Fitting a Nanobody to a DUF2199 Protein

How does a binder grip a surface where charged and oily side chains lie side by side? Charged groups need partners to replace the water they lose, while nonpolar groups need a close fit. This site, on a DUF2199 domain-containing protein from Alphaproteobacteria, poses both problems across a glutamate-rich helical stretch and the neighbouring strands and loops.

Target sequence: MADTFYCAICGQEHEGLSRDRGFTLPDEVWALPEAERDGQARFNDDLCQWGERYFIRCILPVPLKGLDDYFGWGAWAEVEAEVFERYLELYDEDGRDEPPVPGKLANRLEPYPGVTLGTRVLIQFQDPGERPTLTLLETDKSRLAQDQRDGIDAARHHEILEICGADS

Starting nanobody (VHH): QVQLVESGGGLVQPGGSLRLSCAASGFTFSDYNMYWVRQAPGKGPEWLSHMSLLGLYIKYTDSVKGRFTISRDNAKNTLYLQMNSLKPDDTAVYYCVARYFLDPGNYYWGQGTQVTVSS

Every structure here, and every verdict on what an edit does to binding, is computed rather than measured. Each variant is made from the parent, the best design so far, and compared with it. Edited residues belong to the nanobody, and the residues they touch belong to the target. Numbering is sequential along each chain and follows no antibody scheme.

1. Pro104 in CDR3 rests against the target's Tyr91, so what does Pro104Leu do? The edit is predicted to be helpful, and this variant becomes the parent. Leucine keeps the Tyr91 contact, while the nanobody's Arg99 loses a hydrogen bond to the backbone of Leu88. The contacts do not explain the gain, though removing proline's constraint may let the loop settle better.

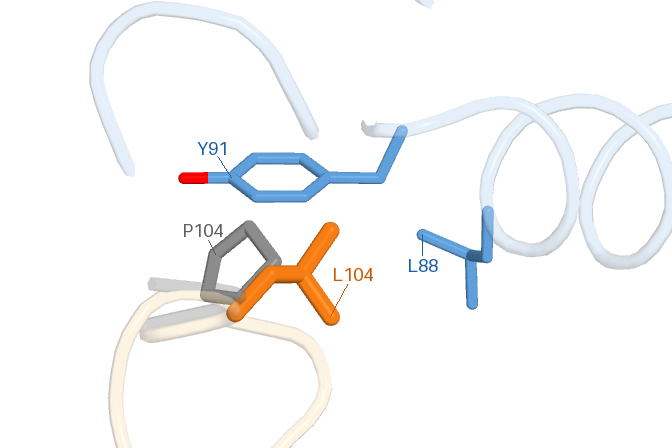
Pro104Leu is shown with the old side chain gray, the new one orange, and target residues Leu88 and Tyr91 blue. In every panel, a dashed line is a polar contact in that particular model; the text goes by what most predictions agree on, which may be fewer bonds.

2. Next door, Gly105 only grazes Tyr91. How does Gly105Phe fare? It is predicted to be very harmful. No reliable bound arrangement emerges, perhaps because the loop needs glycine's flexibility or has no room for a ring.

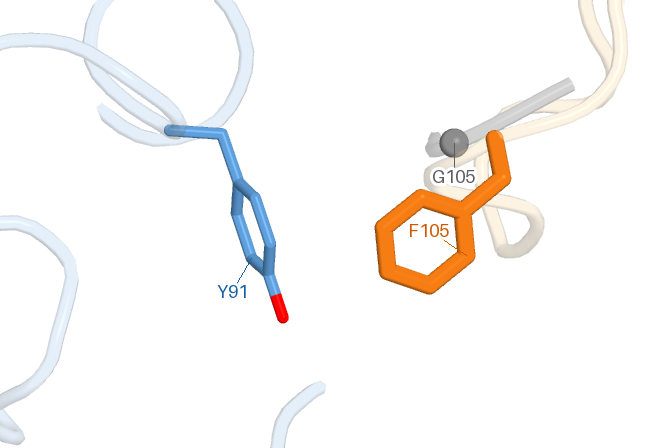
Gly105Phe appears beside the target's Tyr91.

3. Phe101 in CDR3 lies against Gln49, Phe84 and Leu88. What follows from Phe101Ala? The prediction is a very harmful change, and the nanobody can no longer be placed with confidence. A methyl group probably cannot fill the space that the ring occupies between strand and helix.

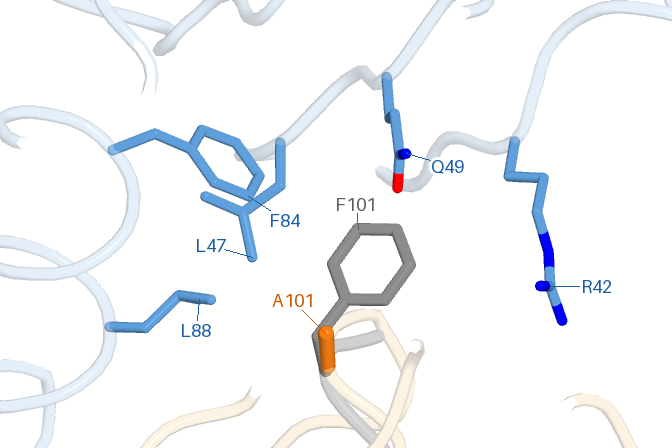
Phe101Ala is drawn with target residues Arg42, Leu47, Gln49, Phe84 and Leu88.

4. What about Phe101Val, which offers those same partners a branched side chain? This too is predicted to be very harmful, again without a dependable pose. Nonpolar character alone seems insufficient, and the ring's reach or flat shape likely matters.

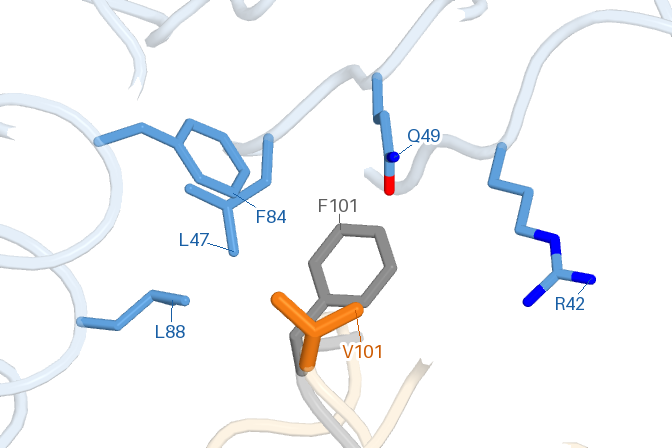
Phe101Val is drawn with target residues Arg42, Leu47, Gln49, Phe84 and Leu88.

5. In CDR2, Leu53 touches Leu88 and hydrogen-bonds to Glu85 through its backbone. Does Leu53Tyr change anything? It is predicted to be harmless but no better, so the parent stays. Tyrosine retains those contacts, hydrogen-bonds to Gln49 and leans on Phe84 and Glu85. Elsewhere, the nanobody's Leu54 reaches the target's Tyr54, while its Leu102 loses packing against Asn44, so gains and costs may cancel.

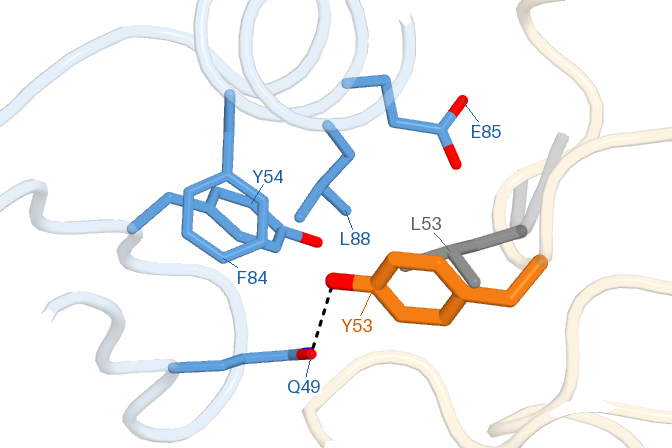
Leu53Tyr sits among target residues Gln49, Tyr54, Phe84, Glu85 and Leu88.

6. Tyr57 in CDR2 lies along Glu82, Glu85, Arg86 and Glu89, with a hydrogen bond to the backbone of Glu82. How does Tyr57His compare? This edit is predicted to be harmful. Histidine preserves the hydrogen bond but loses Glu89, suggesting that coverage of that part of the helix matters.

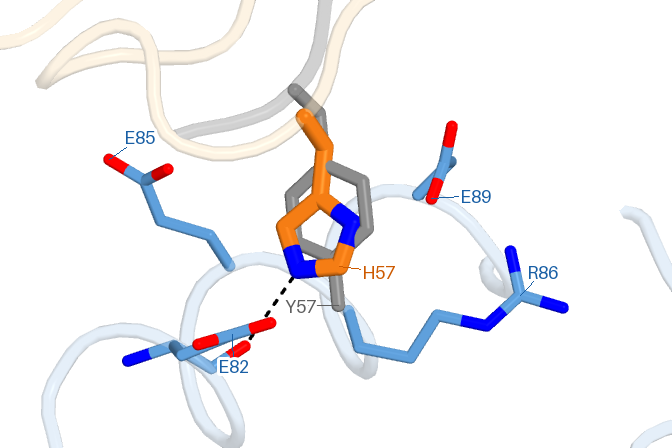
Tyr57His faces target residues Glu82, Glu85, Arg86 and Glu89.

7. Asp31 in CDR1 forms a salt bridge with Arg42. What happens when Asp31Glu lengthens the acid? The edit is predicted to be harmless, with no gain to carry forward. The bridge persists, presumably because these flexible side chains absorb the extra length.

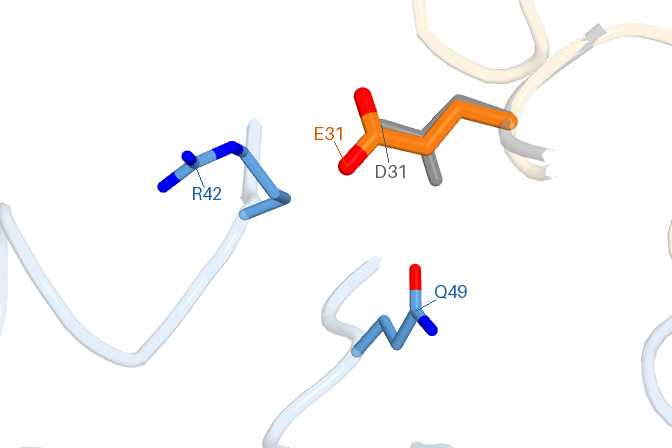
Asp31Glu appears with the target's Arg42 and Gln49.

8. Back in CDR3, Leu104 touches Tyr91. Where does Leu104Trp lead? A very harmful result is predicted. Yet tryptophan contacts Leu47, Tyr87, Leu88 and Tyr91, and adds a backbone hydrogen bond to Tyr91. These contacts do not account for the loss, although fitting so large a ring may strain the loop.

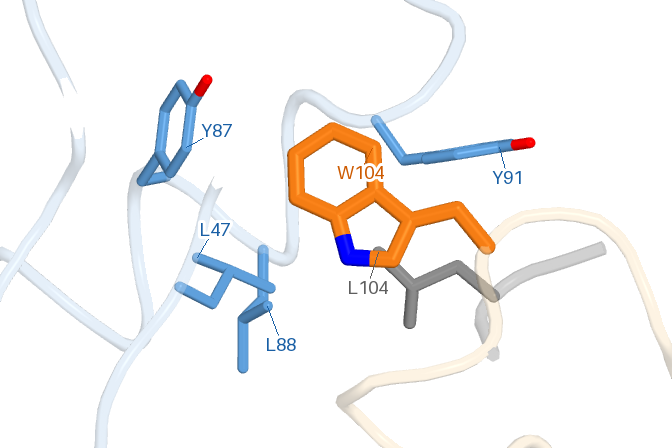
Leu104Trp is shown among target residues Leu47, Tyr87, Leu88 and Tyr91.

9. What if Asp31Gly removes the acid that pairs with Arg42? The removal is predicted to be harmless, and the parent is retained. Glycine scarcely reaches Arg42, and CDR2 trades Leu53's contact with Leu88 for Leu54's with the target's Tyr54. The salt bridge seems to contribute little, as is common where water competes for the charges.

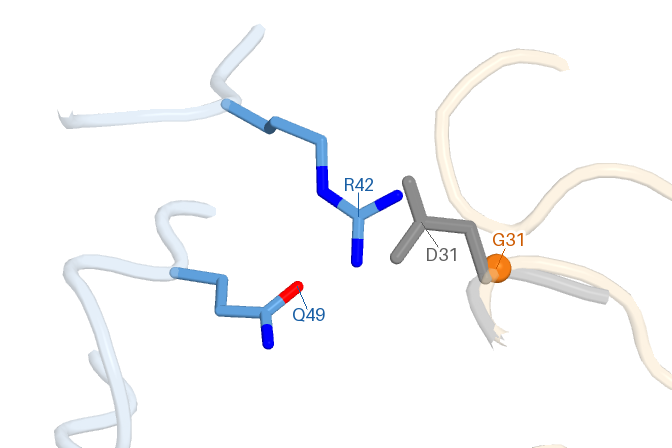
Asp31Gly appears with the target's Arg42 and Gln49.

10. The nanobody's Leu54 meets Glu85 through packing and a backbone hydrogen bond. What does Leu54Trp bring? It is predicted to be harmful. Tryptophan keeps Glu85 and adds the target's Tyr54, Ala81 and Phe84, but the nanobody's Leu56 loses Ala81. The ring may gain its place at a neighbour's expense.

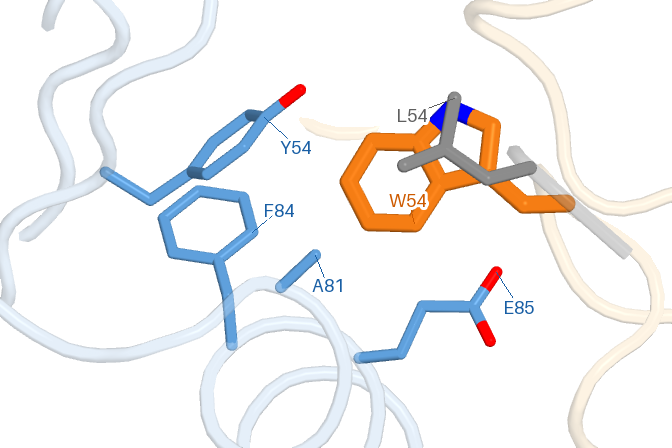
Leu54Trp is drawn with target residues Tyr54, Ala81, Phe84 and Glu85.

11. Leu102 in CDR3 nestles against Arg42, Phe43, Asn44 and Leu47, with a backbone hydrogen bond to Asn44. How does the similarly sized Leu102Asn perform? The variant carries a predicted effect that is very harmful, and its placement becomes uncertain. A polar amide probably pays too much to shed water here.

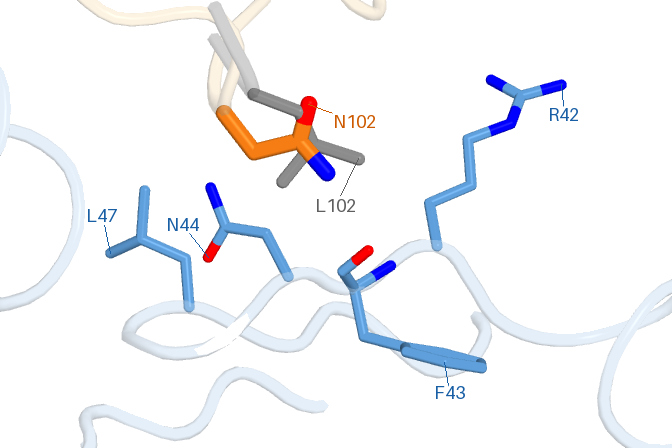
Leu102Asn lies beside target residues Arg42, Phe43, Asn44 and Leu47.

12. Asn33 in CDR1 just brushes Glu89. What comes of adding a positive charge with Asn33Arg? The addition is predicted to be harmful. Arginine does form a salt bridge with Glu89, but the nanobody's Leu56 loses Ala81 and its Tyr57 loses Glu82. The new pairing may pull CDR2 out of position.

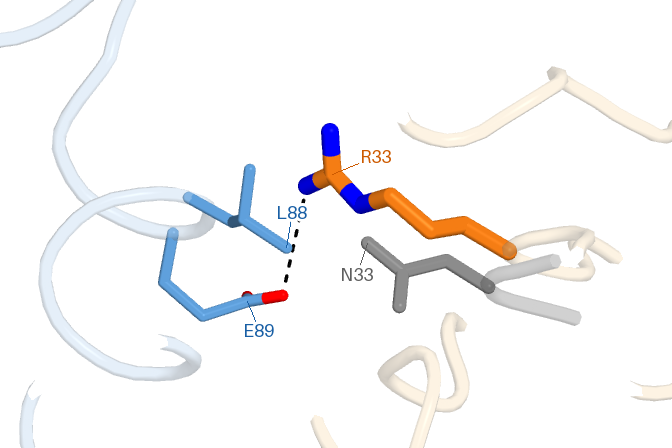
Asn33Arg is shown near the target's Leu88 and Glu89.

13. How does Leu102Met, a nonpolar swap, suit leucine's place against Arg42, Phe43, Asn44 and Leu47? It is predicted to be very harmful. Methionine keeps the same contacts, while Leu88 exchanges the nanobody's Leu53 for its Leu104. That leaves the large loss unexplained, though the site may want a side chain that is both branched and nonpolar.

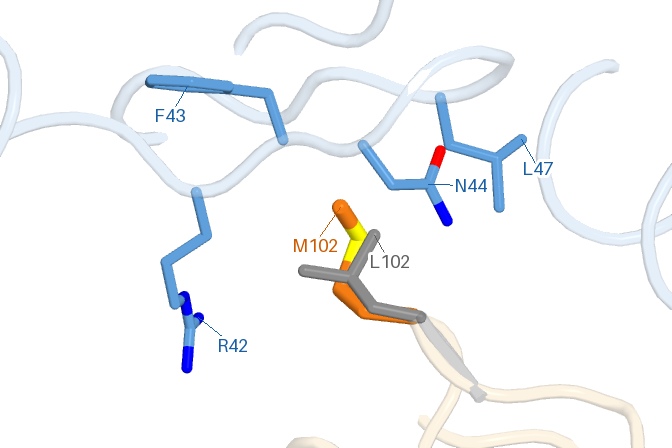
Leu102Met lies beside target residues Arg42, Phe43, Asn44 and Leu47.

14. Ser52 in CDR2 touches Glu85 and hydrogen-bonds to it. What does Ser52Arg do opposite this acid? The predicted effect is very harmful, with no trustworthy pose. Glu85 is already held closely by the CDR2 backbone, so there is probably no room for arginine, whatever its charge.

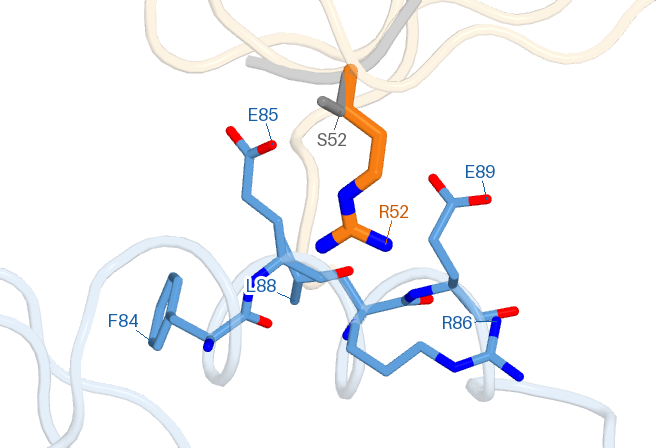
Ser52Arg is laid onto the parent's pose, with target residues Phe84, Glu85, Arg86, Leu88 and Glu89.

15. His50 in CDR2 rests against Glu89 and hydrogen-bonds to it. And His50Lys? This exchange is predicted to be harmful. Lysine maintains the packing and makes a salt bridge, but that may not repay the cost of desolvating and immobilising a flexible, charged chain.

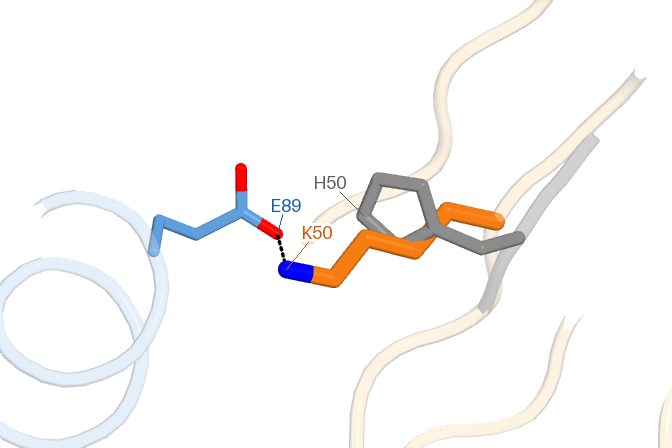
His50Lys faces the target's Glu89.

16. Tyr57 still spans Glu82, Glu85, Arg86 and Glu89 and bonds to the Glu82 backbone. What results from Tyr57Ile? The edit is predicted to be helpful, making this variant the parent. Isoleucine gives up Glu82 entirely but, unlike histidine, keeps Glu89. The hydrogen bond thus appears dispensable, although the contacts do not show why isoleucine surpasses tyrosine.

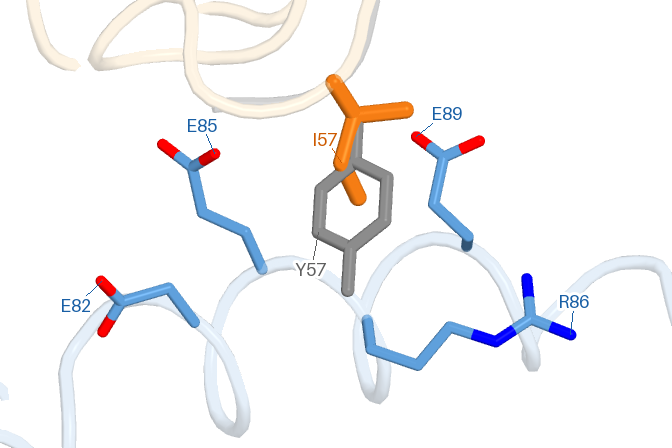
Tyr57Ile faces target residues Glu82, Glu85, Arg86 and Glu89.

17. Tyr100 in CDR3 makes only glancing contact with Arg42. Does Tyr100Glu make a difference? It is predicted to be harmless, without improving on the parent. Glutamate forms a salt bridge with Arg42, and Leu47 passes from the nanobody's Leu102 to its Phe101. As at position 31, pairing with Arg42 seems worth little.

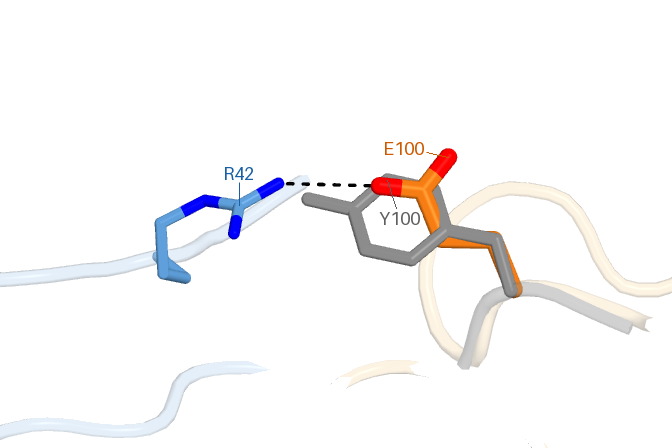
Tyr100Glu appears beside the target's Arg42.

18. Ile57 lies against Glu85, Arg86 and Glu89. How does Ile57Arg fare among these charges? The prediction is harmless, about level with the parent, which stays. Arginine keeps that packing and forms salt bridges with Glu82 and Glu89. However, it sits near the positive Arg86, and the nanobody's His50 loses its hydrogen bond to Glu89, plausibly offsetting the gains.

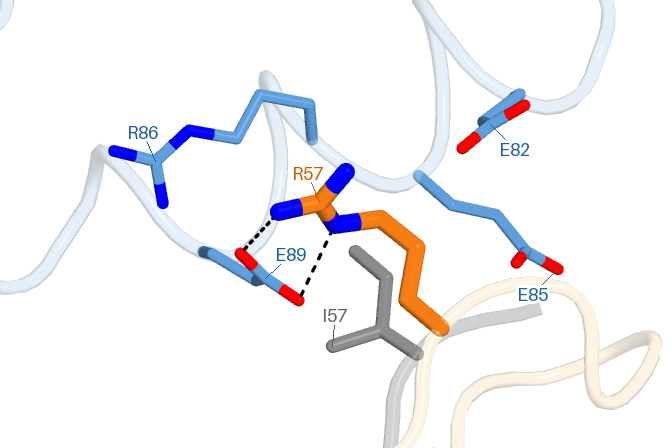
Ile57Arg faces target residues Glu82, Glu85, Arg86 and Glu89.

The best design overall carries Pro104Leu and Tyr57Ile. It has a confidently modelled interface and is predicted to bind better than the starting nanobody.

Final sequence: QVQLVESGGGLVQPGGSLRLSCAASGFTFSDYNMYWVRQAPGKGPEWLSHMSLLGLIIKYTDSVKGRFTISRDNAKNTLYLQMNSLKPDDTAVYYCVARYFLDLGNYYWGQGTQVTVSS

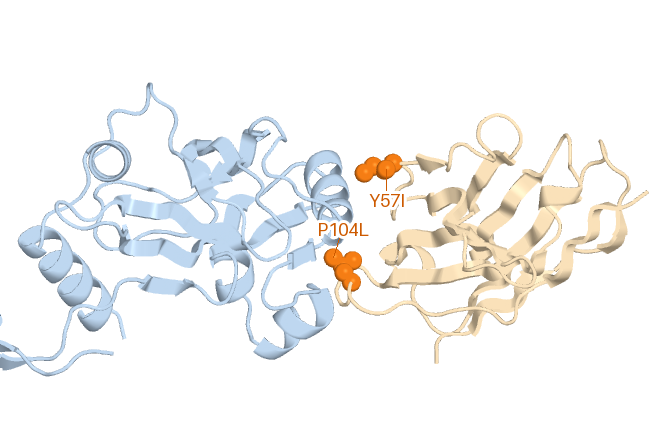
The final complex shows the target in pale blue and the nanobody in pale orange, with side chains that differ from the start as orange spheres.

So what does this target want from a binder? In CDR3, the predictions favor closely fitted nonpolar side chains: the ring of Phe101 against the target's Phe84 and Leu88, branched Leu102 against the stretch from Arg42 to Leu47, and medium-sized Leu104 against Leu88 and Tyr91. Glycine is preferred to a bulky ring at position 105.

In CDR2, they favor small, polar Ser52, which joins the backbone of Leu53, Leu54 and Leu56 in holding the target's Glu85, and His50 as a partner for Glu89. Position 57 does best with isoleucine or arginine lying along the helix as far as Glu89. Positions 31, 53 and 100 tolerate the edits tried.

The predictions argue against shrinking Phe101, replacing Leu102, putting tryptophan at 54 or 104, and introducing long positive side chains at 33, 50 or 52. On this charged surface, no added salt bridge brings a predicted gain, and fit appears to matter more than extra contacts.